User: The target is an FMN-binding protein from Aquificota, related to pyridoxamine 5'-phosphate oxidase.

Target sequence: MLNKNLMKLLNDLTPAVFATVDGDKPYLAFVSWLIAKDQNTLRVALSKNSKSVENVKNNPNVAISVFGPEIAATIYGKAEIIKNSIEDIPFGVSVLEVKVENVVDNLFPGATVKGTIPFEHTGNVQKALELDDKVLKALRS

Starting antibody Fv, numbered sequentially along each chain: VH: EVQLVESGGGLVQPGGSLRLSCAASGFTISDYKIHWVRQAPGKGLEWVGLINLQNGRIIYDPKFQDRATISADNSKNTAYLQMNSLRAEDTAVYYCARDPVIGIDYWGQGTLVTVSS VL: DIQMTQSPSSLSASVGDRVTITCRASRDIGKFLNWYQQKPGKAPKVLIYYADSLHEGVPSRFSGSGSGTDYTLTISSLQPEDFATYYCLQDYRYPFTFGQGTKVEIK

This is the structural model for those sequences.
Amino acid sequence: MLNKNLMKLLNDLTPAVFATVDGDKPYLAFVSWLIAKDQNTLRVALSKNSKSVENVKNNPNVAISVFGPEIAATIYGKAEIIKNSIEDIPFGVSVLEVKVENVVDNLFPGATVKGTIPFEHTGNVQKALELDDKVLKALRS
Amino acid sequence: EVQLVESGGGLVQPGGSLRLSCAASGFTISDYKIHWVRQAPGKGLEWVGLINLQNGRIIYDPKFQDRATISADNSKNTAYLQMNSLRAEDTAVYYCARDPVIGIDYWGQGTLVTVSS
Amino acid sequence: DIQMTQSPSSLSASVGDRVTITCRASRDIGKFLNWYQQKPGKAPKVLIYYADSLHEGVPSRFSGSGSGTDYTLTISSLQPEDFATYYCLQDYRYPFTFGQGTKVEIK
Repeated sequence: MLNKNLMKLLNDLTPAVFATVDGDKPYLAFVSWLIAKDQNTLRVALSKNSKSVENVKNNPNVAISVFGPEIAATIYGKAEIIKNSIEDIPFGVSVLEVKVENVVDNLFPGATVKGTIPFEHTGNVQKALELDDKVLKALRS
Repeated sequence: EVQLVESGGGLVQPGGSLRLSCAASGFTISDYKIHWVRQAPGKGLEWVGLINLQNGRIIYDPKFQDRATISADNSKNTAYLQMNSLRAEDTAVYYCARDPVIGIDYWGQGTLVTVSS
Repeated sequence: DIQMTQSPSSLSASVGDRVTITCRASRDIGKFLNWYQQKPGKAPKVLIYYADSLHEGVPSRFSGSGSGTDYTLTISSLQPEDFATYYCLQDYRYPFTFGQGTKVEIK
């Protein structure tokens, strides 16, 4: 169950590391389209043709490593594809819903995390922000 | 000792412009969100917008989006609010405020903008 | 936009009184509700975040509660320094919106 600080952080799009299982091997991917729907439910969006989406079809076990100001956490759960492709996004983006099973605090004494994973758009920023808004709408629906 | 100091207020004619500054000390603004909030004399608080300096996102209340610009200069540890096409109803104390994600925790003392014809 | 309606708009109370202020949102805001105190001529100060979490350094006589659309700030025993105006703020969805404020005056 997500605590109050994770709820506040994950109320908006948050960059994270999304872990899936490829046979007996871990597979990690950077994602930027992650929110919490509620204290027990995350939603993540990524390319429908990604290795991460393929892995979830074969094994629903996932983990999400997330960082924020004074926050370092790993969220374990089971993922399900709830939308194969978001309407209005031509290159195909899937929505996954993750049922939270366990939350591990990774912050250790003597150090802190200053913020989210550093992240900025470098191409056509206006189009990227418009895409973020479309995806966020789909994650919240 | 966390401080935010607003400046750049004053008397402006209708249709004019102002650029407000929010100088921060005791913390690095690039790790935070910075909000702008205003308060007309004798009235309540009104949210203008924010800049998230961790990811560069800028969000406005739609009422201000056509005439407000929020920005920051990390090398000066300072955030800015530019207001254009000012009207009498824009008369207010303008605050900046720091947000470490869980909500606004520190406010500046504000700078008064008076728009008078 | 999410409208926040505070009640009452003002109240008079004596030191030692229990004071309750309510804030109602026009839609479910999922506990994304903060409370601020503002004294005349001063900037606001945070009291409560996420509906019921006391900010560090805030006296324990302040408490918050609520969920969905209805939220309450309670001062269990009013002190002289608590005479101020109180605002709720929803930070669930943009634009963020304040309630209109509740002025607490000495009786």

Model: Every structure and effect on binding here is a computed prediction, presumably a reasonable guess but not a measurement.

User: What does the mutation VL Y49V do?

Model: VL Tyr49, in the framework, rests against target Lys4. Changing it is predicted to be harmless. Valine makes no lasting contact, while VH Ile102 gains packing against target Lys8, so the ring seems dispensable. The template, meaning the best design so far, remains the starting antibody.

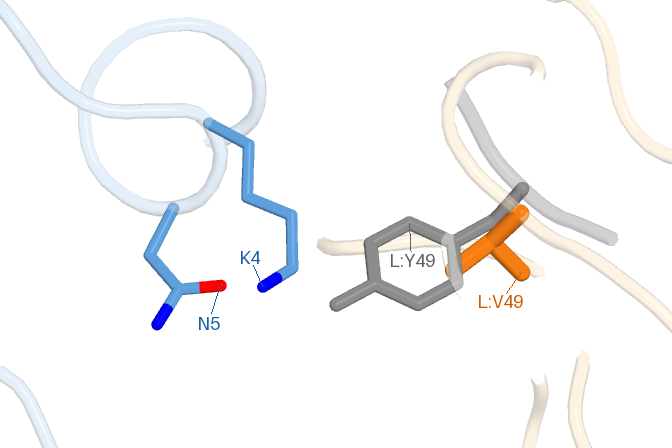
VL Y49V near target Lys4 and Asn5, with the old side chain gray, the new one orange and target residues blue. Dashes in these pictures mark polar contacts in a single prediction; some don't hold up in repeat predictions, and the text doesn't count them.

User: What about VH D31E and R57H with VL D91Q?

Model: Each original forms a salt bridge: VH Asp31 with target Lys114, VH Arg57 with target Asp133, and VL Asp91 with target Lys8. This mutant comes out far behind in the prediction. It has no reliable placement on the target. Lost charge pairing is a plausible cause, though no single mutation can be blamed.

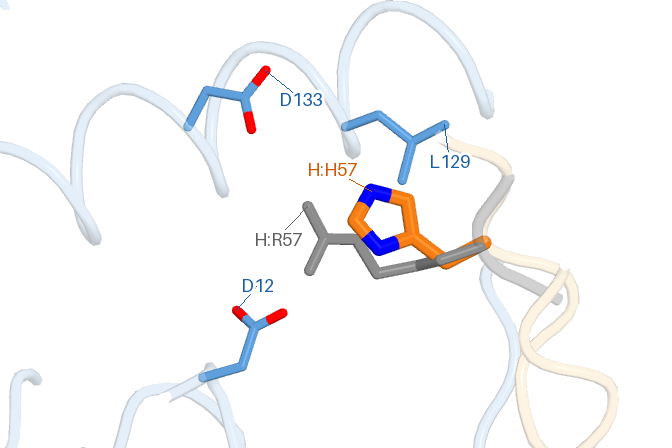
VH R57H, overlaid on the template's pose, near target Asp12, Leu129 and Asp133.

User: And VH D31Q, V101S and I102Q with VL F32N?

Model: VH Asp31 pairs with target Lys114. In CDR-H3, VH Val101 contacts target Lys8, Leu9 and Pro69, and the VH Ile102 backbone hydrogen-bonds to that Lys8. VL Phe32 covers target Met7, Lys8 and Asn11.

The combination is predicted to be very damaging. VH Gln102 lies against target Lys8, but the other replacements only graze the surface. Polar side chains probably cannot cover this partly hydrophobic patch as well.

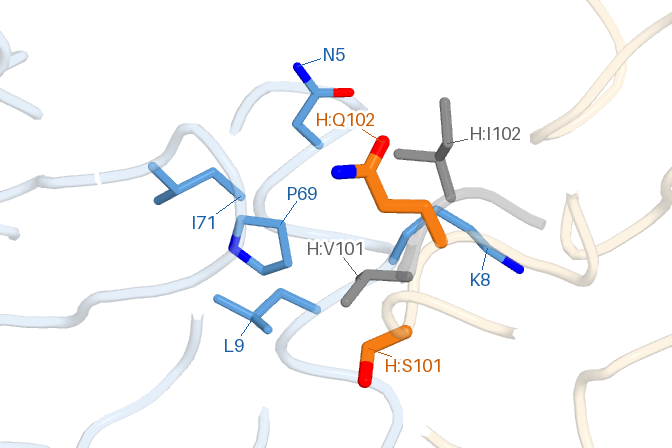
VH V101S and I102Q near target Lys8, Leu9, Pro69 and Ile71.

User: How does VL Y50E fare?

Model: VL Tyr50, in CDR-L2, lies along a target helix at Lys4, Met7 and Lys8. Glutamate is predicted to be very harmful, leaving no trustworthy binding arrangement. Despite the nearby lysines, this position apparently needs to cover their hydrocarbon stems more than to match their charge.

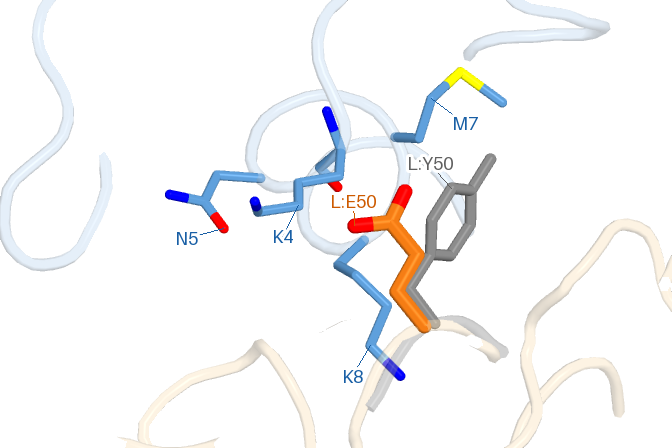
VL Y50E, overlaid on the template's pose, near target Lys4, Met7 and Lys8.

User: What about VH R57T alone?

Model: VH Arg57 reaches from CDR-H2 to pair with target Asp133. The mutant comes out behind in the prediction. Threonine holds no steady contact, which suggests that the long, positive side chain contributes through its salt bridge.

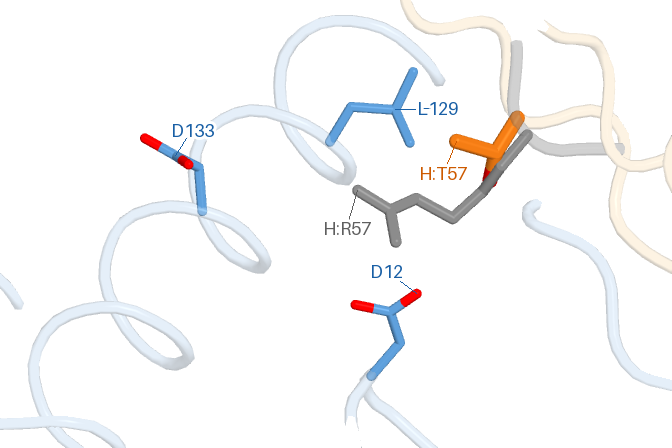
VH R57T near target Asp12, Leu129 and Asp133.

User: And VL K31E?

Model: VL Lys31, in CDR-L1, has no stable contact with the target. The mutation is predicted to be helpful and joins the template. Glutamate makes none either, so contacts do not explain the gain. A longer-range electrostatic effect involving the target's lysines is possible.

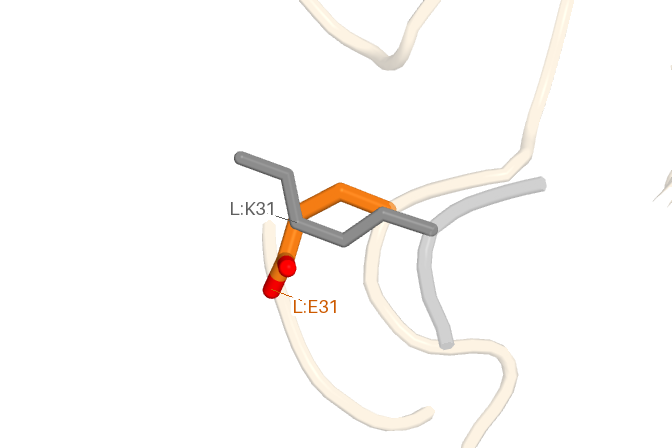
VL K31E, with no target residue close enough to draw.

User: What happens with VH I102Y plus VL G30M and Y94R?

Model: In this template, VH Ile102 only brushes target Asn5 and Lys8, VL Gly30 has no steady partner, and VL Tyr94 hydrogen-bonds to target Asp12. The mutant comes out ahead in the prediction, and all three mutations carry forward.

VH Tyr102 spreads over target Asn5, Lys8, Pro69 and Ile71. It hydrogen-bonds to the backbone of target Pro69, while its own backbone bonds to target Lys8. VL Met30 meets target Asp38, and VL Arg94 pairs with target Asp133, though close to the target's like-charged Arg140. VH Val101 loses its packing on target Lys8. The broader coverage probably helps, but the credit cannot be divided.

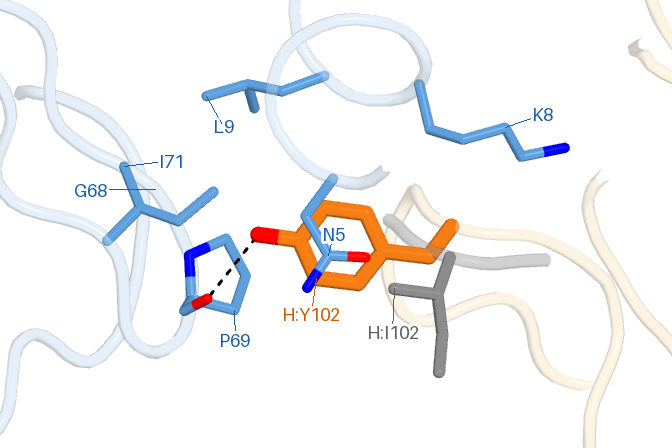
VH I102Y near target Asn5, Lys8, Pro69 and Ile71.

User: How about VH D31I, Y102D and G103P with VL S53I?

Model: VH Tyr102 makes those broad contacts, VH Asp31 now just skims target Lys114, VH Gly103 skims target Lys8, and VL Ser53 hydrogen-bonds to target Lys4. The set is predicted to be harmful.

VH Asp102 keeps only target Lys8, VH Pro103 has no steady contact, VH Ile31 still skims, and VL Ile53 leans on target Lys4. Among other shifts, VL Asp91 loses its salt bridge. Losing that pair and the aromatic coverage may explain the decline.

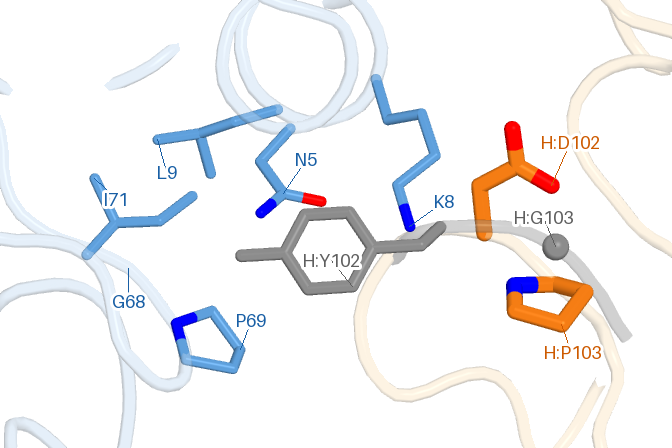
VH Y102D and G103P near target Asn5, Lys8, Pro69 and Ile71.

User: And VH Y102T and G103F with VL D91G and Y92H?

Model: VH Tyr102, VH Gly103 and VL Asp91 all meet target Lys8, and the backbones of VL Asp91 and Tyr92 hydrogen-bond to target Asn11. The prediction puts this mutant far behind. No dependable pose emerges, so I can only suspect that removing both the VH Tyr102 ring and the salt bridge is costly.

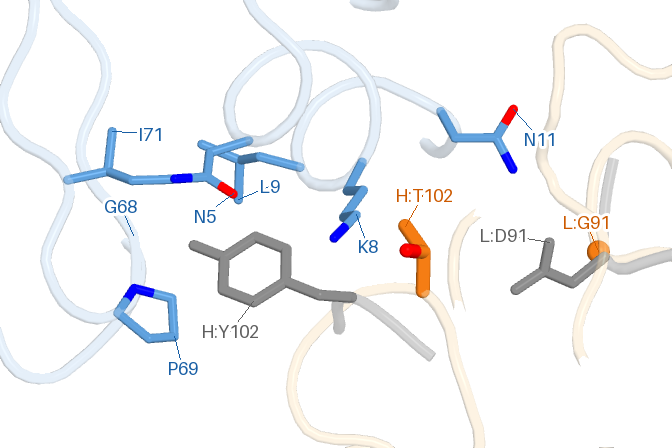
VH Y102T and VL D91G near target Lys8, Asn11, Pro69 and Ile71.

User: What do VH R57H and P100D with VL F32L do?

Model: VH Arg57 pairs with target Asp133, VH Pro100 grazes target Pro69, and VL Phe32 covers target Met7, Lys8 and Asn11. Together the mutations are predicted to be severely damaging.

VH His57 trades the salt bridge for contacts with target Leu129 and Asp132, VH Asp100 still grazes, and VL Leu32 misses target Met7. VH Tyr102 also loses its hold on target Lys8 and its packing on Pro69. Several anchors seem to weaken at once.

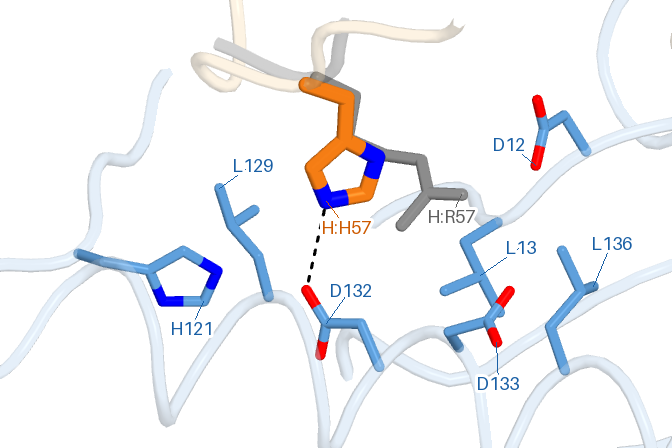
VH R57H near target Leu129, Asp132 and Asp133.

User: What about VH G103L?

Model: VH Gly103 lightly touches target Lys8. Leucine comes out behind in the prediction. It adds no contact, and neighboring VH Tyr102 loses target Asn5 and Ile71. In this template, the extra bulk may shift the loop.

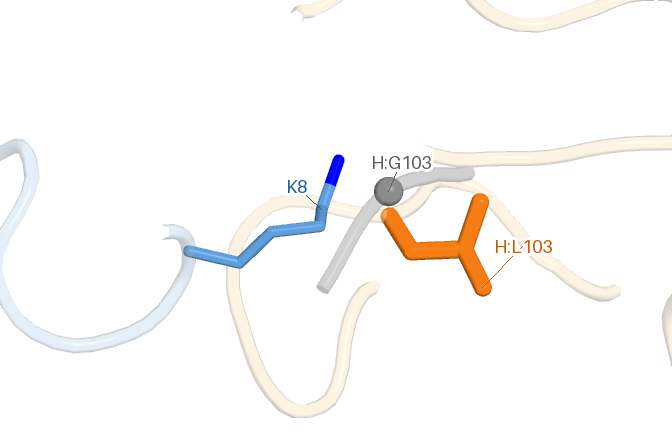
VH G103L near target Lys8.

User: And VH P100N?

Model: VH Pro100 just reaches target Pro69. The mutation is predicted to be tolerated, and the template stays. Asparagine makes the same marginal contact, so proline's rigidity appears unnecessary.

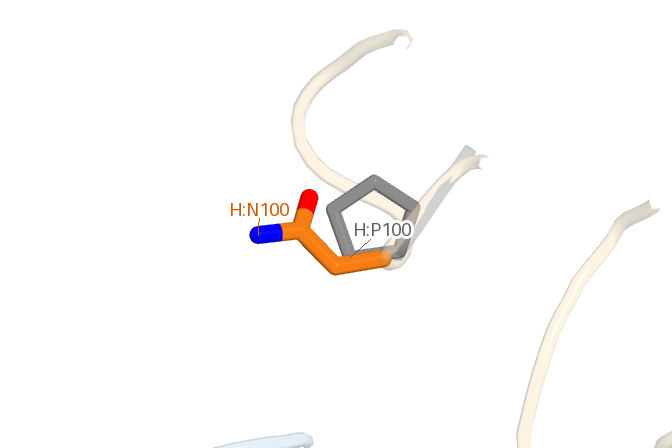
VH P100N, with no target residue close enough to draw.

User: What if VH T28S, P100N and G103L are combined with VL Y50M?

Model: VH Thr28 has no steady contact, VH Pro100 and Gly103 have only their light ones, and VL Tyr50 covers target Lys4, Met7 and Lys8. This combination is predicted to be advantageous and becomes the template.

VL Met50 still covers both target lysines, and the VH replacements add no contacts. VH Tyr102 loses packing on target Lys8, and VL Ser53 loses its hydrogen bond. These contacts do not explain the gain. Since VH G103L alone is predicted to be harmful, its cost is presumably offset or depends on its surroundings.

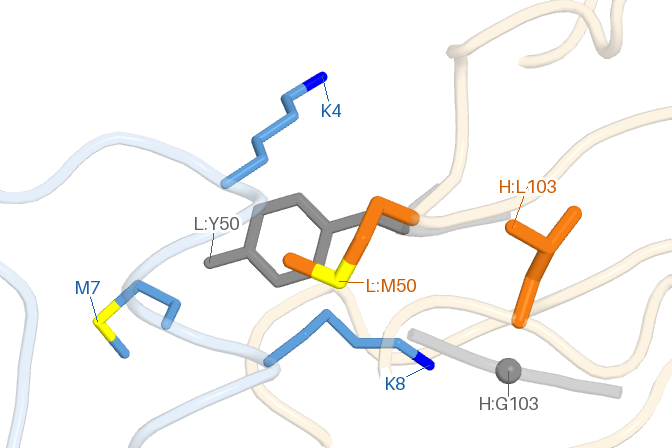
VL Y50M and VH G103L near target Lys4, Met7 and Lys8.

User: How do VH N100W and V101M with VL M50R and Y92T fare?

Model: VH Asn100 brushes target Pro69, VH Val101 sits against target Leu9 and Pro69, VL Met50 covers target Lys4 and Lys8, and the VL Tyr92 backbone bonds to target Asn11. The mutant comes out far behind in the prediction, with no credible docking. Crowding in CDR-H3 or repulsion between arginine and the target's lysines could be responsible.

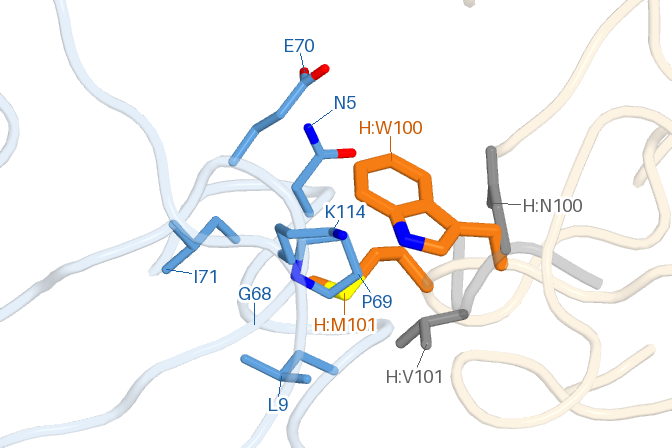
VH V101M and N100W, overlaid on the template's pose, near target Leu9, Pro69 and Ile71.

User: And VL M50Y, S53T, H55K and F96E?

Model: VL Met50 covers the two target lysines, VL Ser53 grazes target Lys4, and VL His55 and Phe96 lack steady contacts. The set is predicted to be harmless but is not carried forward. VL Tyr50 and Thr53 reproduce the old contacts, VL Lys55 and Glu96 add none, and VH Lys33 gains a salt bridge with target Asp12. Tyrosine and methionine both seem to suit VL position 50.

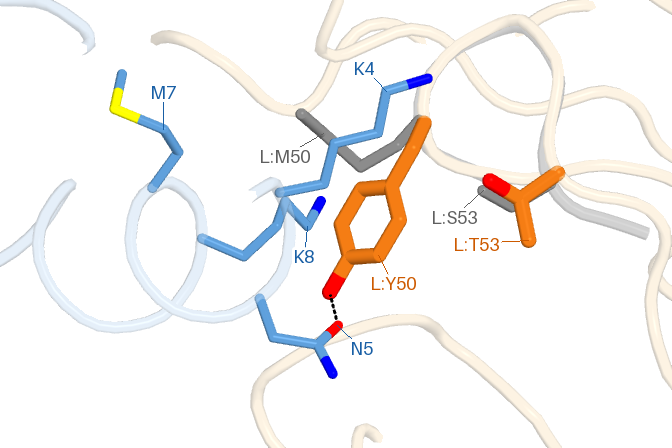
VL M50Y and S53T near target Lys4, Met7 and Lys8.

User: What about VL R94H?

Model: In the current template, VL Arg94 pairs with target Asp12 while lying near target Arg140. The mutant comes out about level in the prediction, so the template stands. Histidine only brushes target Asp12. Lost attraction and relieved repulsion may cancel.

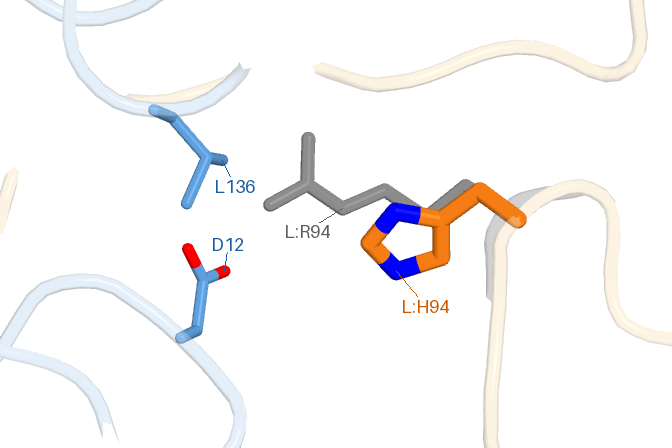
VL R94H near target Asp12 and Leu136.

User: And VL Y92R?

Model: VL Tyr92, in CDR-L3, bonds to target Asn11 through its backbone. Arginine is predicted to be tolerated, leaving the template unchanged. It keeps that bond and adds others to target Asn11 and the backbone of target Lys37. Such bonds may gain little because they replace bonds to water.

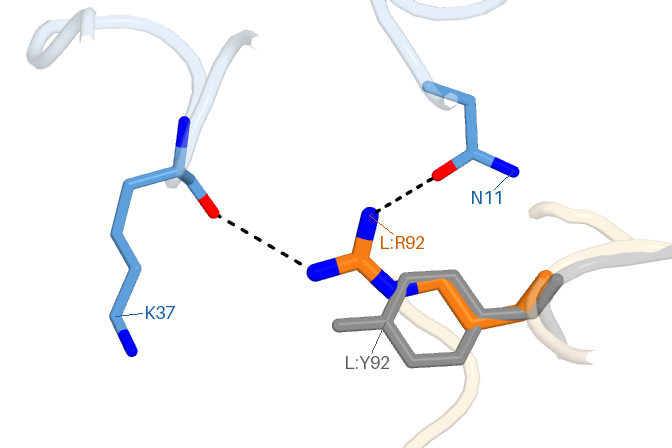
VL Y92R near target Asn11 and Lys37.

User: Which design is best overall, and what does this target want?

Model: The best carries VH T28S, P100N, I102Y and G103L with VL G30M, K31E, Y50M and Y94R. It comes out far ahead of the starting antibody in the prediction, with a confidently modelled interface.

Its sequence: VH: EVQLVESGGGLVQPGGSLRLSCAASGFSISDYKIHWVRQAPGKGLEWVGLINLQNGRIIYDPKFQDRATISADNSKNTAYLQMNSLRAEDTAVYYCARDNVYLIDYWGQGTLVTVSS VL: DIQMTQSPSSLSASVGDRVTITCRASRDIMEFLNWYQQKPGKAPKVLIYMADSLHEGVPSRFSGSGSGTDYTLTISSLQPEDFATYYCLQDYRRPFTFGQGTKVEIK

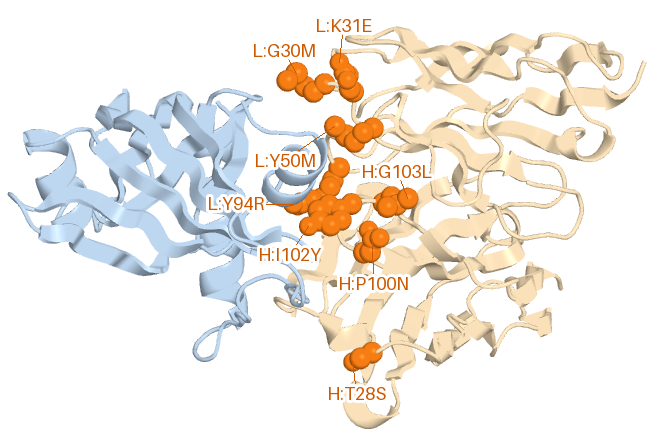
The final complex, with the target pale blue, the antibody pale orange and side chains that differ from the start as orange spheres.

The predictions favor aromatic or hydrophobic coverage of the target's Lys4 to Leu9 helix and the neighboring Pro69 and Ile71. That means valine at VH 101, tyrosine at VH 102, phenylalanine at VL 32, and methionine or tyrosine at VL 50, although much of this evidence comes from combined mutations.

Around that patch, they favor VH Arg57 paired with target Asp133, probably VL Asp91 paired with target Lys8, and glutamate over lysine at VL 31. VL positions 49, 92 and 94 and VH position 100 allow some variation.

They disfavor glutamate at VL 50, and possibly any charge there, as well as small polar replacements across the central patch and removal of those two salt bridges.